The target was a homeobox-leucine zipper protein from malvids.

Target sequence: MDFQSQKLYSPKFNKKRLNQEQVRLLERSFIANKKLEPELKLQLANQLGVLPRQVAIWYQNKRARWKTQSLELDYNTLQVKLDNALSEKRRLEKDVKYLQEELRKAQEMMFAMNSTQRDYISSSPTTTKSSAA

Starting minibinder: QSFFEMLEELENLLAKARKIQEEFDDDNDDDDDDDDGPMSAEEYYREKIEPLEKKIKILIENV

In silico complex, binder last:
Amino acid sequence: MDFQSQKLYSPKFNKKRLNQEQVRLLERSFIANKKLEPELKLQLANQLGVLPRQVAIWYQNKRARWKTQSLELDYNTLQVKLDNALSEKRRLEKDVKYLQEELRKAQEMMFAMNSTQRDYISSSPTTTKSSAA
Amino acid sequence: QSFFEMLEELENLLAKARKIQEEFDDDNDDDDDDDDGPMSAEEYYREKIEPLEKKIKILIENV
């Protein structure tokens, strides 16, 4: 039993809504061609029995949603790939730090060996590098 | 996957996002740019993609 028959008699539409079949046709057209050329707009309006402006608004909204969804996917991929690159950079920085310390150790060993040999000669002051890598 | 390959992938993904954004610009030659939503594709690109682009450029410059 319908209690609110007066709602059924108030069909106020600021713009005409598209039915399911009309939306399917527009979606197929959008998949085939995302740009709405004037000839296509008029063809679709005639096929659907709607104003060309209604086709244009639908296309504009569809393009906006499609672009946002595509950018959301790209953002998510970019974020993951950036995190991976940052992790790899940190690993490389650790390797560099390790190799710099190994170089410092080797340089100290070379200076110690040279100083031992020069101690037998004993008369020449030597300049010793004290820097660490 | 080498670090240089990772950087190249990041640059390619940025170029892809830029192409998507440019496709939107082509679609506005006949219509007004009415932005009545919380975030348009242009705003999403500016708010989300561009900060990542800046981080990626810094990463590449510090190689």
């Amino acid at each position: 039993m319908d209690f609110q028959s007066q709602k059924l008699y108030s069909p106020k539409f600021n713009k005409k809504r598209l039915n399911q079949e009309q939306v399917r046709l527009l979606e197929r057209s959008f998949i085939a061609n995302k740009k709405l050329e004037p000839e296509l707009k008029l063809q679709l309006a005639n096929q659907l029995g709607v104003l060309p402006r209604q086709v244009a608004i639908w296309y504009q909204n569809k393009r906006a949603r499609w672009k946002t969804q595509s950018l959301e996917l790209d953002y998510n991929t970019l974020q993951v790939k950036l995190d991976n690159a940052l992790s790899e950079k940190r690993r490389l920085e650790k390797d560099v730090k390790y190799l710099q310390e190994e170089l410092r150790k080797a340089q100290e060993m070379m200076f110690a060996m040279n100083s031992t040999q020069r101690d037998y000669i004993s008369s020449s002051p030597t300049t010793t590098k004290s820097s660490a890598a | 996957q080498s670090f240089f390959e990772m950087l190249e992938e990041l640059e390619n993904l940025l170029a892809k996002a830029r192409k998507i954004q440019e496709e939107f610009d082509d679609d506005n030659d006949d219509d007004d740019d009415d932005d009545d939503g919380p975030m348009s594709a242009e705003e999403y690109y500016r708010e989300k993609i561009e900060p990542l682009e800046k981080k990626i450029k810094i990463l590449i410059e510090n190689v």

Every structure and every change in binding described here came from a computer model, and none was measured at the bench.

## Design 1: Two sites on the second helix

We began with Ala41Trp/Leu59Glu, and the modelled interface deteriorated sharply. The binder's Ala41 had rested against the target's Lys67 and formed a backbone hydrogen bond with Thr68, while Leu59 lay against the target's Leu86 and Lys89. Now the binder could not be placed reliably. Tryptophan may have crowded a close approach, or glutamate may have put charge on a greasy surface, but we could not separate the two. The starting design stayed ahead.

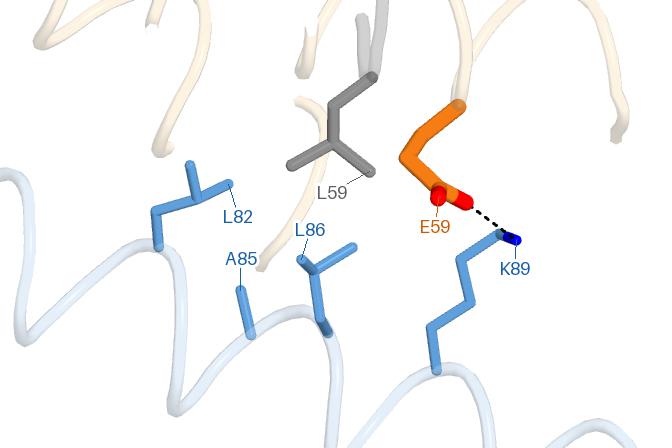
Leu59Glu near the target's Leu86 and Lys89, with the old side chain gray, the new one orange and target residues blue. In every panel, a dashed line is a polar contact in that particular model; a bond that most other predictions lack is treated as absent in the text.

## Design 2: The loop and the second helix

Glu23Ser/Leu52Met was predicted to bind more tightly than the starting design. In the binder's loop, serine preserved the backbone hydrogen bond to the target's Lys67. In the second helix, methionine kept leucine's contacts with the target's Tyr75, Leu78 and Gln79 and also reached Leu82, although the binder's Ile49 lost touch with Leu78. A longer, flexible side chain plausibly suited this hydrophobic stretch, but neither edit was tested alone. Both were carried forward.

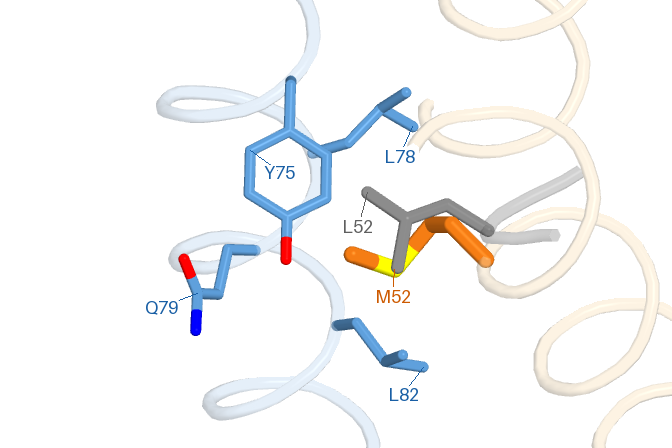
Leu52Met among the target's Tyr75, Leu78, Gln79 and Leu82.

## Design 3: A hydroxyl group

With Tyr44Phe, predicted binding was essentially unchanged from the best design so far. Either ring, on the binder's second helix, lay against the target's Leu71, Glu72 and Tyr75, and the binder's Ala41 gained packing against Thr68. The hydroxyl therefore seemed dispensable. With no clear gain, tyrosine stayed.

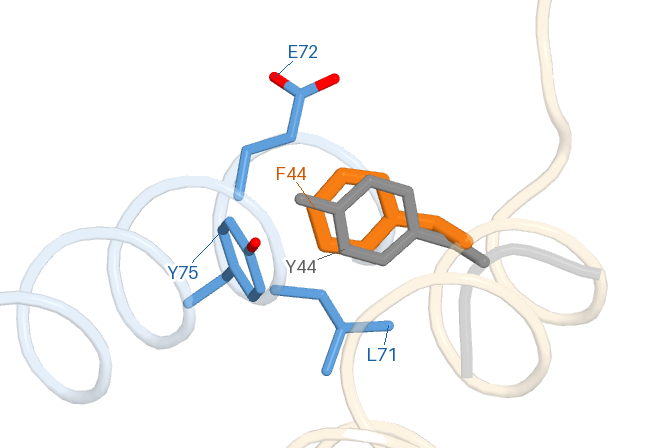
Tyr44Phe beside the target's Leu71, Glu72 and Tyr75.

## Design 4: Charges at 24 and 41

The modelled interaction got far weaker with Phe24Arg/Ala41Glu. The binder's loop residue Phe24 had nestled against the target's Lys34, Arg63 and Trp66, and Ala41 had sat by Lys67 and Thr68. Afterwards, no dependable binding arrangement emerged. Arginine might have been repelled by those basic neighbours, or glutamate might have been too large for alanine's place. Both edits were dropped.

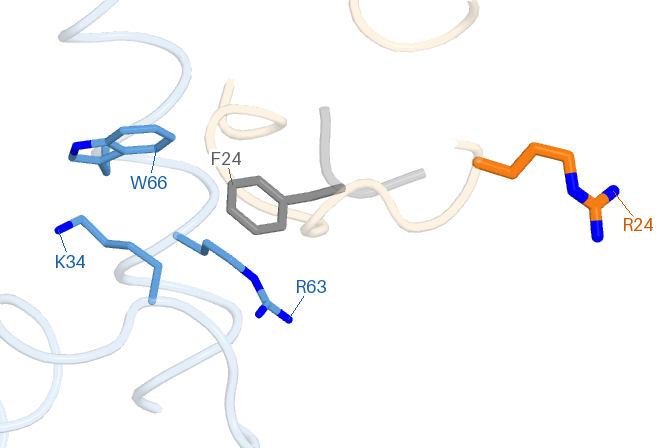
Phe24Arg, overlaid on the earlier pose, near the target's Lys34, Arg63 and Trp66.

## Design 5: A ring at 10

Leu10Phe was predicted to diminish binding greatly and was discarded. From the binder's first helix, leucine had fitted against the target's Lys81 and Leu82. With phenylalanine, the model became unsure where the binder belonged. Being hydrophobic was apparently not enough here, perhaps because a broad, rigid ring did not fit.

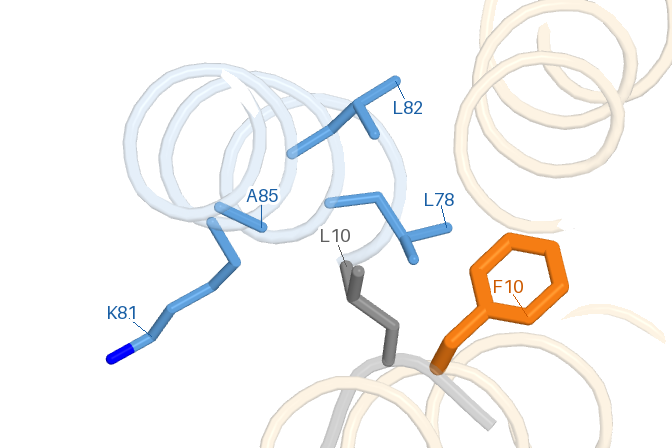
Leu10Phe, superimposed on the earlier pose, facing the target's Leu78, Lys81, Leu82 and Ala85.

## Design 6: Aromatic positions in both helices

By the score, Phe3Trp/Tyr44Arg was far inferior to the best design so far, and the binder adopted a different pose. Its Phe3, in the first helix, had covered the target's Ala85, Glu88, Lys89 and Leu92; tryptophan retained only Ala85 and Lys89. Arginine at 44 made no lasting contact where tyrosine had met Leu71, Glu72 and Tyr75. Either loss could have mattered, and neither edit was kept.

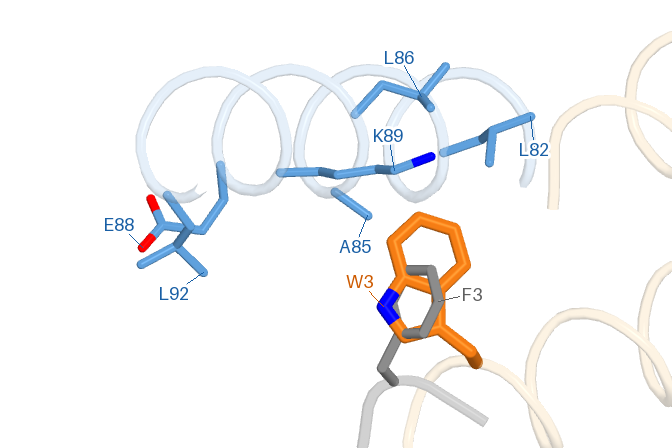
Phe3Trp near the target's Ala85, Glu88, Lys89 and Leu92.

## Design 7: An amide at 10

Leu10Gln was predicted to bind much more weakly, so leucine stayed. Its packing against the target's Lys81 and Leu82 gave way to an uncertain placement of the whole binder. Glutamine is similar in size but polar. Taken with the phenylalanine result, this suggested that the site needed both leucine's shape and its nonpolar character.

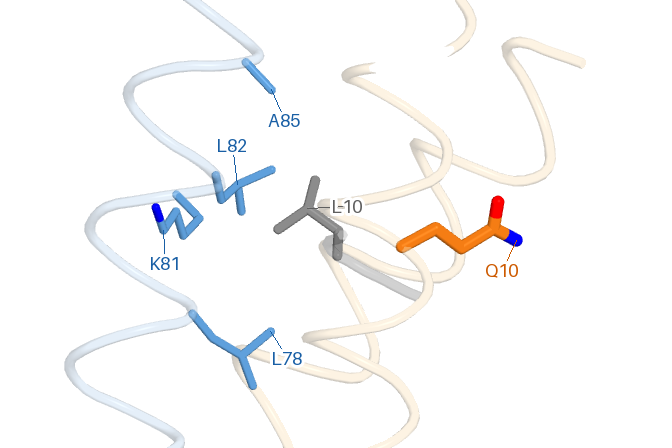
Leu10Gln, laid onto the earlier pose, opposite the target's Leu78, Lys81, Leu82 and Ala85.

## Design 8: A ring at 48

Next came Lys48Tyr, and the modelled interface deteriorated severely. Lysine, on the binder's second helix, had leaned on the target's Tyr75, whereas the variant had no trustworthy pose. A flexible, positively charged chain may have suited that aromatic ring better than a second ring did. We kept lysine.

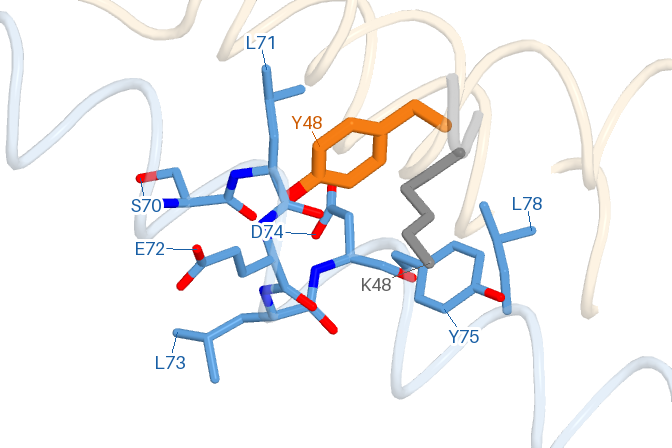
Lys48Tyr, overlaid on the earlier pose, near the target's Leu71, Glu72 and Tyr75.

## Design 9: Glutamate and proline

Asn28Glu/Lys55Pro left the modelled interaction about as strong as before. The binder's loop residue 28 went from grazing the target's Gln60 to grazing Arg63. Proline at 55 gave up lysine's contact with the target's Leu82, while the binder's Ile49 gained one with Leu71. Proline usually strains a helix, and the contacts did not explain this tolerance. The pair was not adopted.

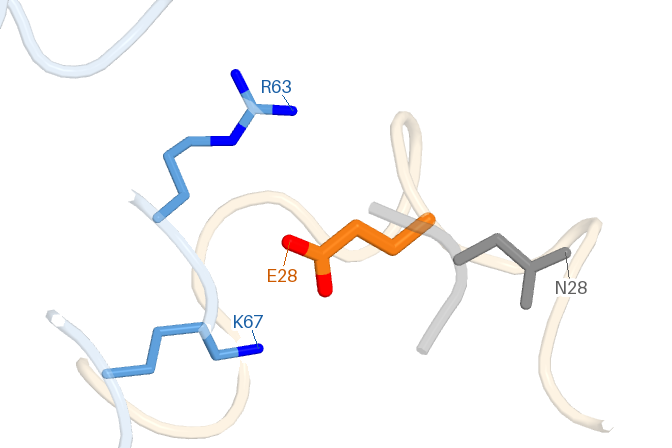
Asn28Glu near the target's Arg63 and Lys67.

## Design 10: Proline in the loop

Met39Pro made no appreciable difference to predicted binding. Both residues merely brushed the target's Thr68, so this part of the binder's loop probably had little to gain or lose. Methionine remained.

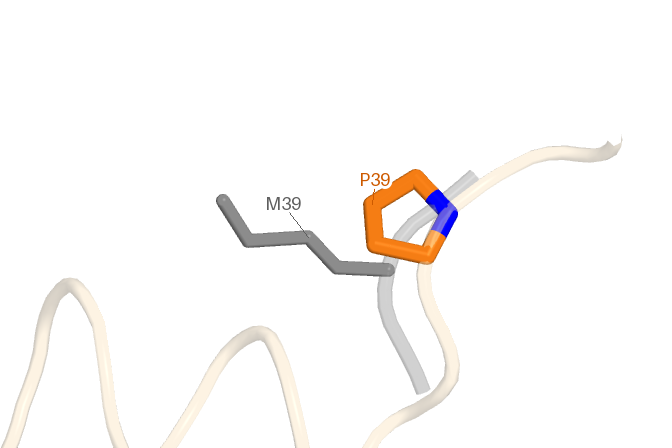
Met39Pro, with no target residue near enough to be drawn.

## Design 11: The charge at 9

Glu9Gln was far inferior by the score and was set aside. Glutamate, on the binder's first helix, had packed against the target's Lys81 and formed a salt bridge with it. With glutamine, the model could not settle on a pose. Because the shape hardly changed, the missing negative charge was the likeliest cause.

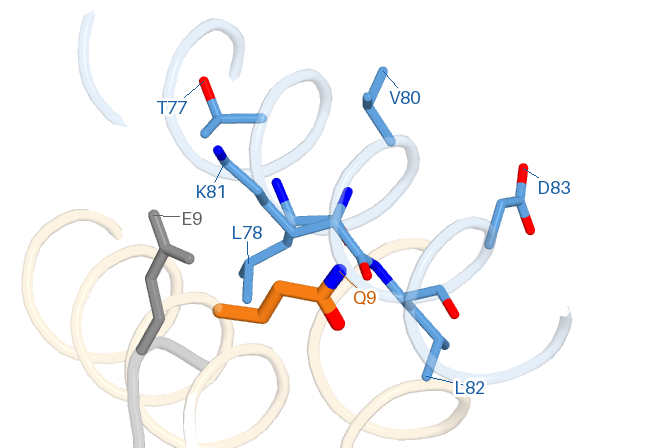
Glu9Gln, superimposed on the earlier pose, near the target's Thr77, Val80 and Lys81.

## Design 12: Positions 44 and 59

For Tyr44Arg/Leu59Met, the modelled interaction got much weaker. The binder's Tyr44 had engaged the target's Leu71, Glu72 and Tyr75, and Leu59 had engaged Leu86 and Lys89, but the variant could not be positioned with confidence. Arginine at 44 also appeared in design 6, which made losing the ring a suspect, though it was never tested alone. Neither edit went forward.

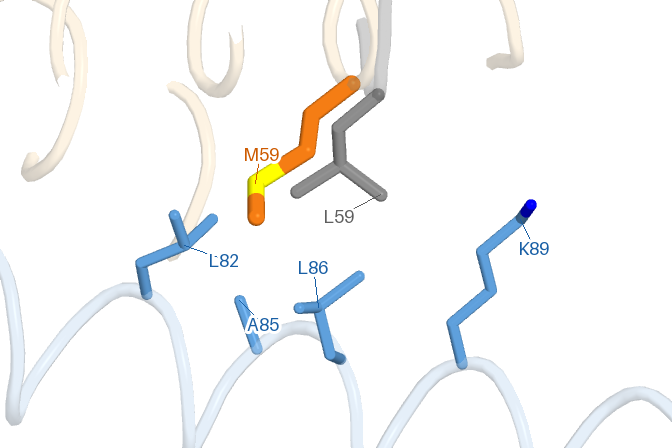
Leu59Met, laid onto the earlier pose, beside the target's Leu86 and Lys89.

## Design 13: Tryptophan at 6

Met6Trp was predicted to diminish binding steeply. Methionine, on the binder's first helix, had touched the target's Ala85 and Glu88; tryptophan touched Lys81, Asn84 and Ala85 instead. Farther away, the binder's Ala41 gained packing against Thr68, but its Gln21 lost a backbone hydrogen bond to Lys67, and its Phe24 slipped off Lys34 and Arg63. The bulky ring may have shifted the binder enough to loosen those distant contacts. Methionine was retained.

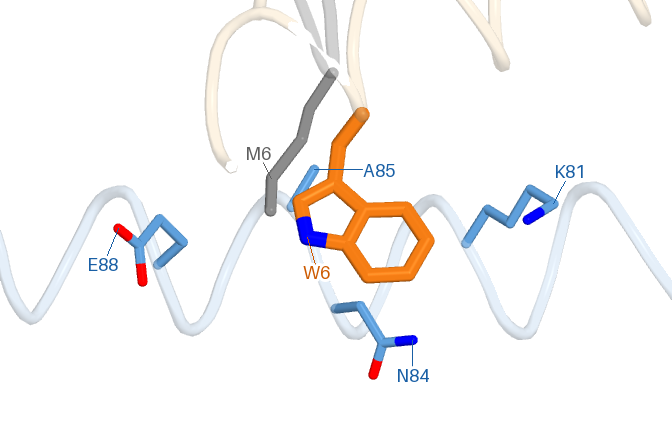
Met6Trp among the target's Lys81, Asn84, Ala85 and Glu88.

## Design 14: Branching at 13

With Leu13Ile, the modelled interface improved. Isoleucine, in the binder's first helix, held on to the target's Thr77, Leu78 and Lys81 and added Asp74. The binder's Ala17 also reached Asp74, and its Ile20 reached Trp66, while Glu9 lost its packing against Lys81 but kept the salt bridge. Moving the branch nearer the backbone may have seated the helix more snugly. This became the best design so far.

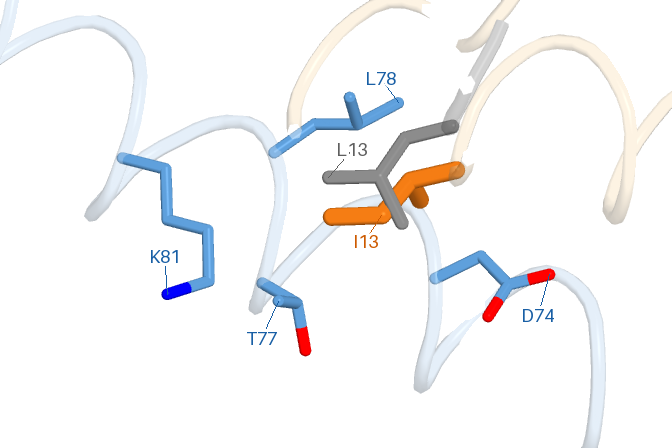
Leu13Ile against the target's Asp74, Thr77, Leu78 and Lys81.

## Design 15: Arginine at 55

Lys55Arg was level with the best design so far by the score. Both side chains reached from the binder's second helix to the target's Leu82. Since the design carrying proline here had also held steady, this contact probably contributed little. Lysine stayed.

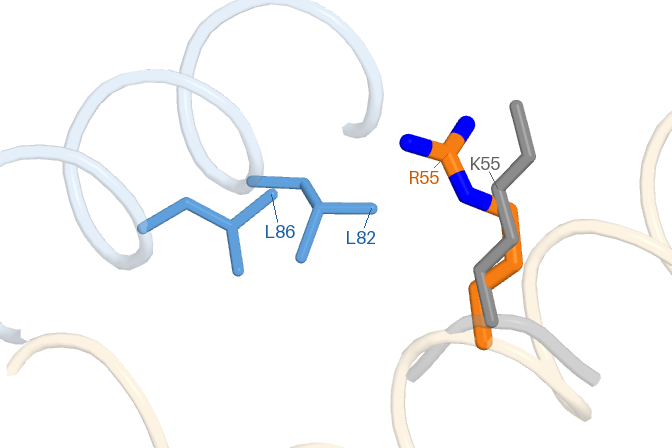
Lys55Arg near the target's Leu82 and Leu86.

## Design 16: Positions 3 and 31

Phe3His/Asp31Val was predicted to bind far more weakly, and no reliable pose remained. The binder's Phe3 had spanned the target's Ala85, Glu88, Lys89 and Leu92, whereas its loop residue Asp31 had no persistent contact. That pointed toward the smaller, more polar histidine, although an effect of valine on the loop could not be excluded. Both were dropped.

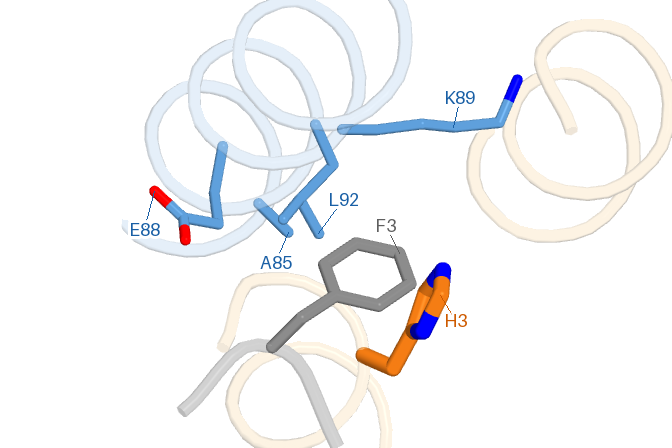
Phe3His, overlaid on the earlier pose, near the target's Ala85, Glu88, Lys89 and Leu92.

## What the predictions favored

The overall best was design 14, carrying Leu13Ile/Glu23Ser/Leu52Met. Its interface was confidently modelled, and it was predicted to bind far more tightly than the starting design.

Final sequence: QSFFEMLEELENILAKARKIQESFDDDNDDDDDDDDGPMSAEEYYREKIEPMEKKIKILIENV

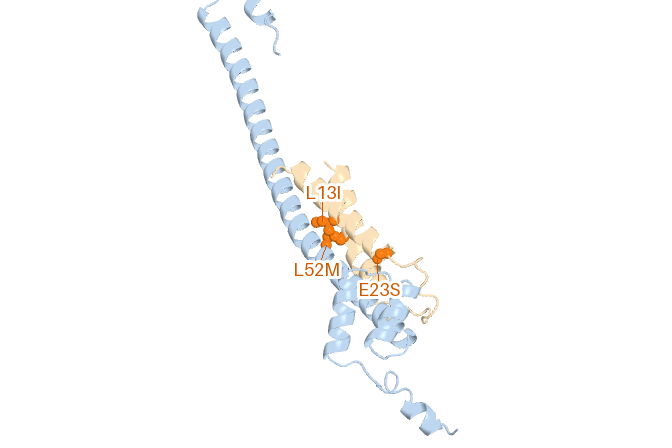
The final complex, with the target pale blue, the binder pale orange and side chains that differ from the start as orange spheres.

The predictions favored two binder helices laid along the target's helix from Trp66 to Leu92. Around the target's Leu78, Lys81 and Leu82, they favored well-fitted aliphatic side chains: the binder's Leu10, Ile13 and, in partnership with Ser23, Met52. Lys81 also appeared to want a negative charge at binder position 9, and Tyr75 was better served by lysine than tyrosine at 48.

At binder position 44, either tyrosine or phenylalanine served. Phe3, Phe24, a small residue at 41 and Leu59 looked worth preserving, although that evidence came from paired edits. Positions 28, 39 and 55 seemed more forgiving. Above all, the predictions argued against bulky rings at 6, 10 and 48, a polar side chain at 10, and removing the charge at 9.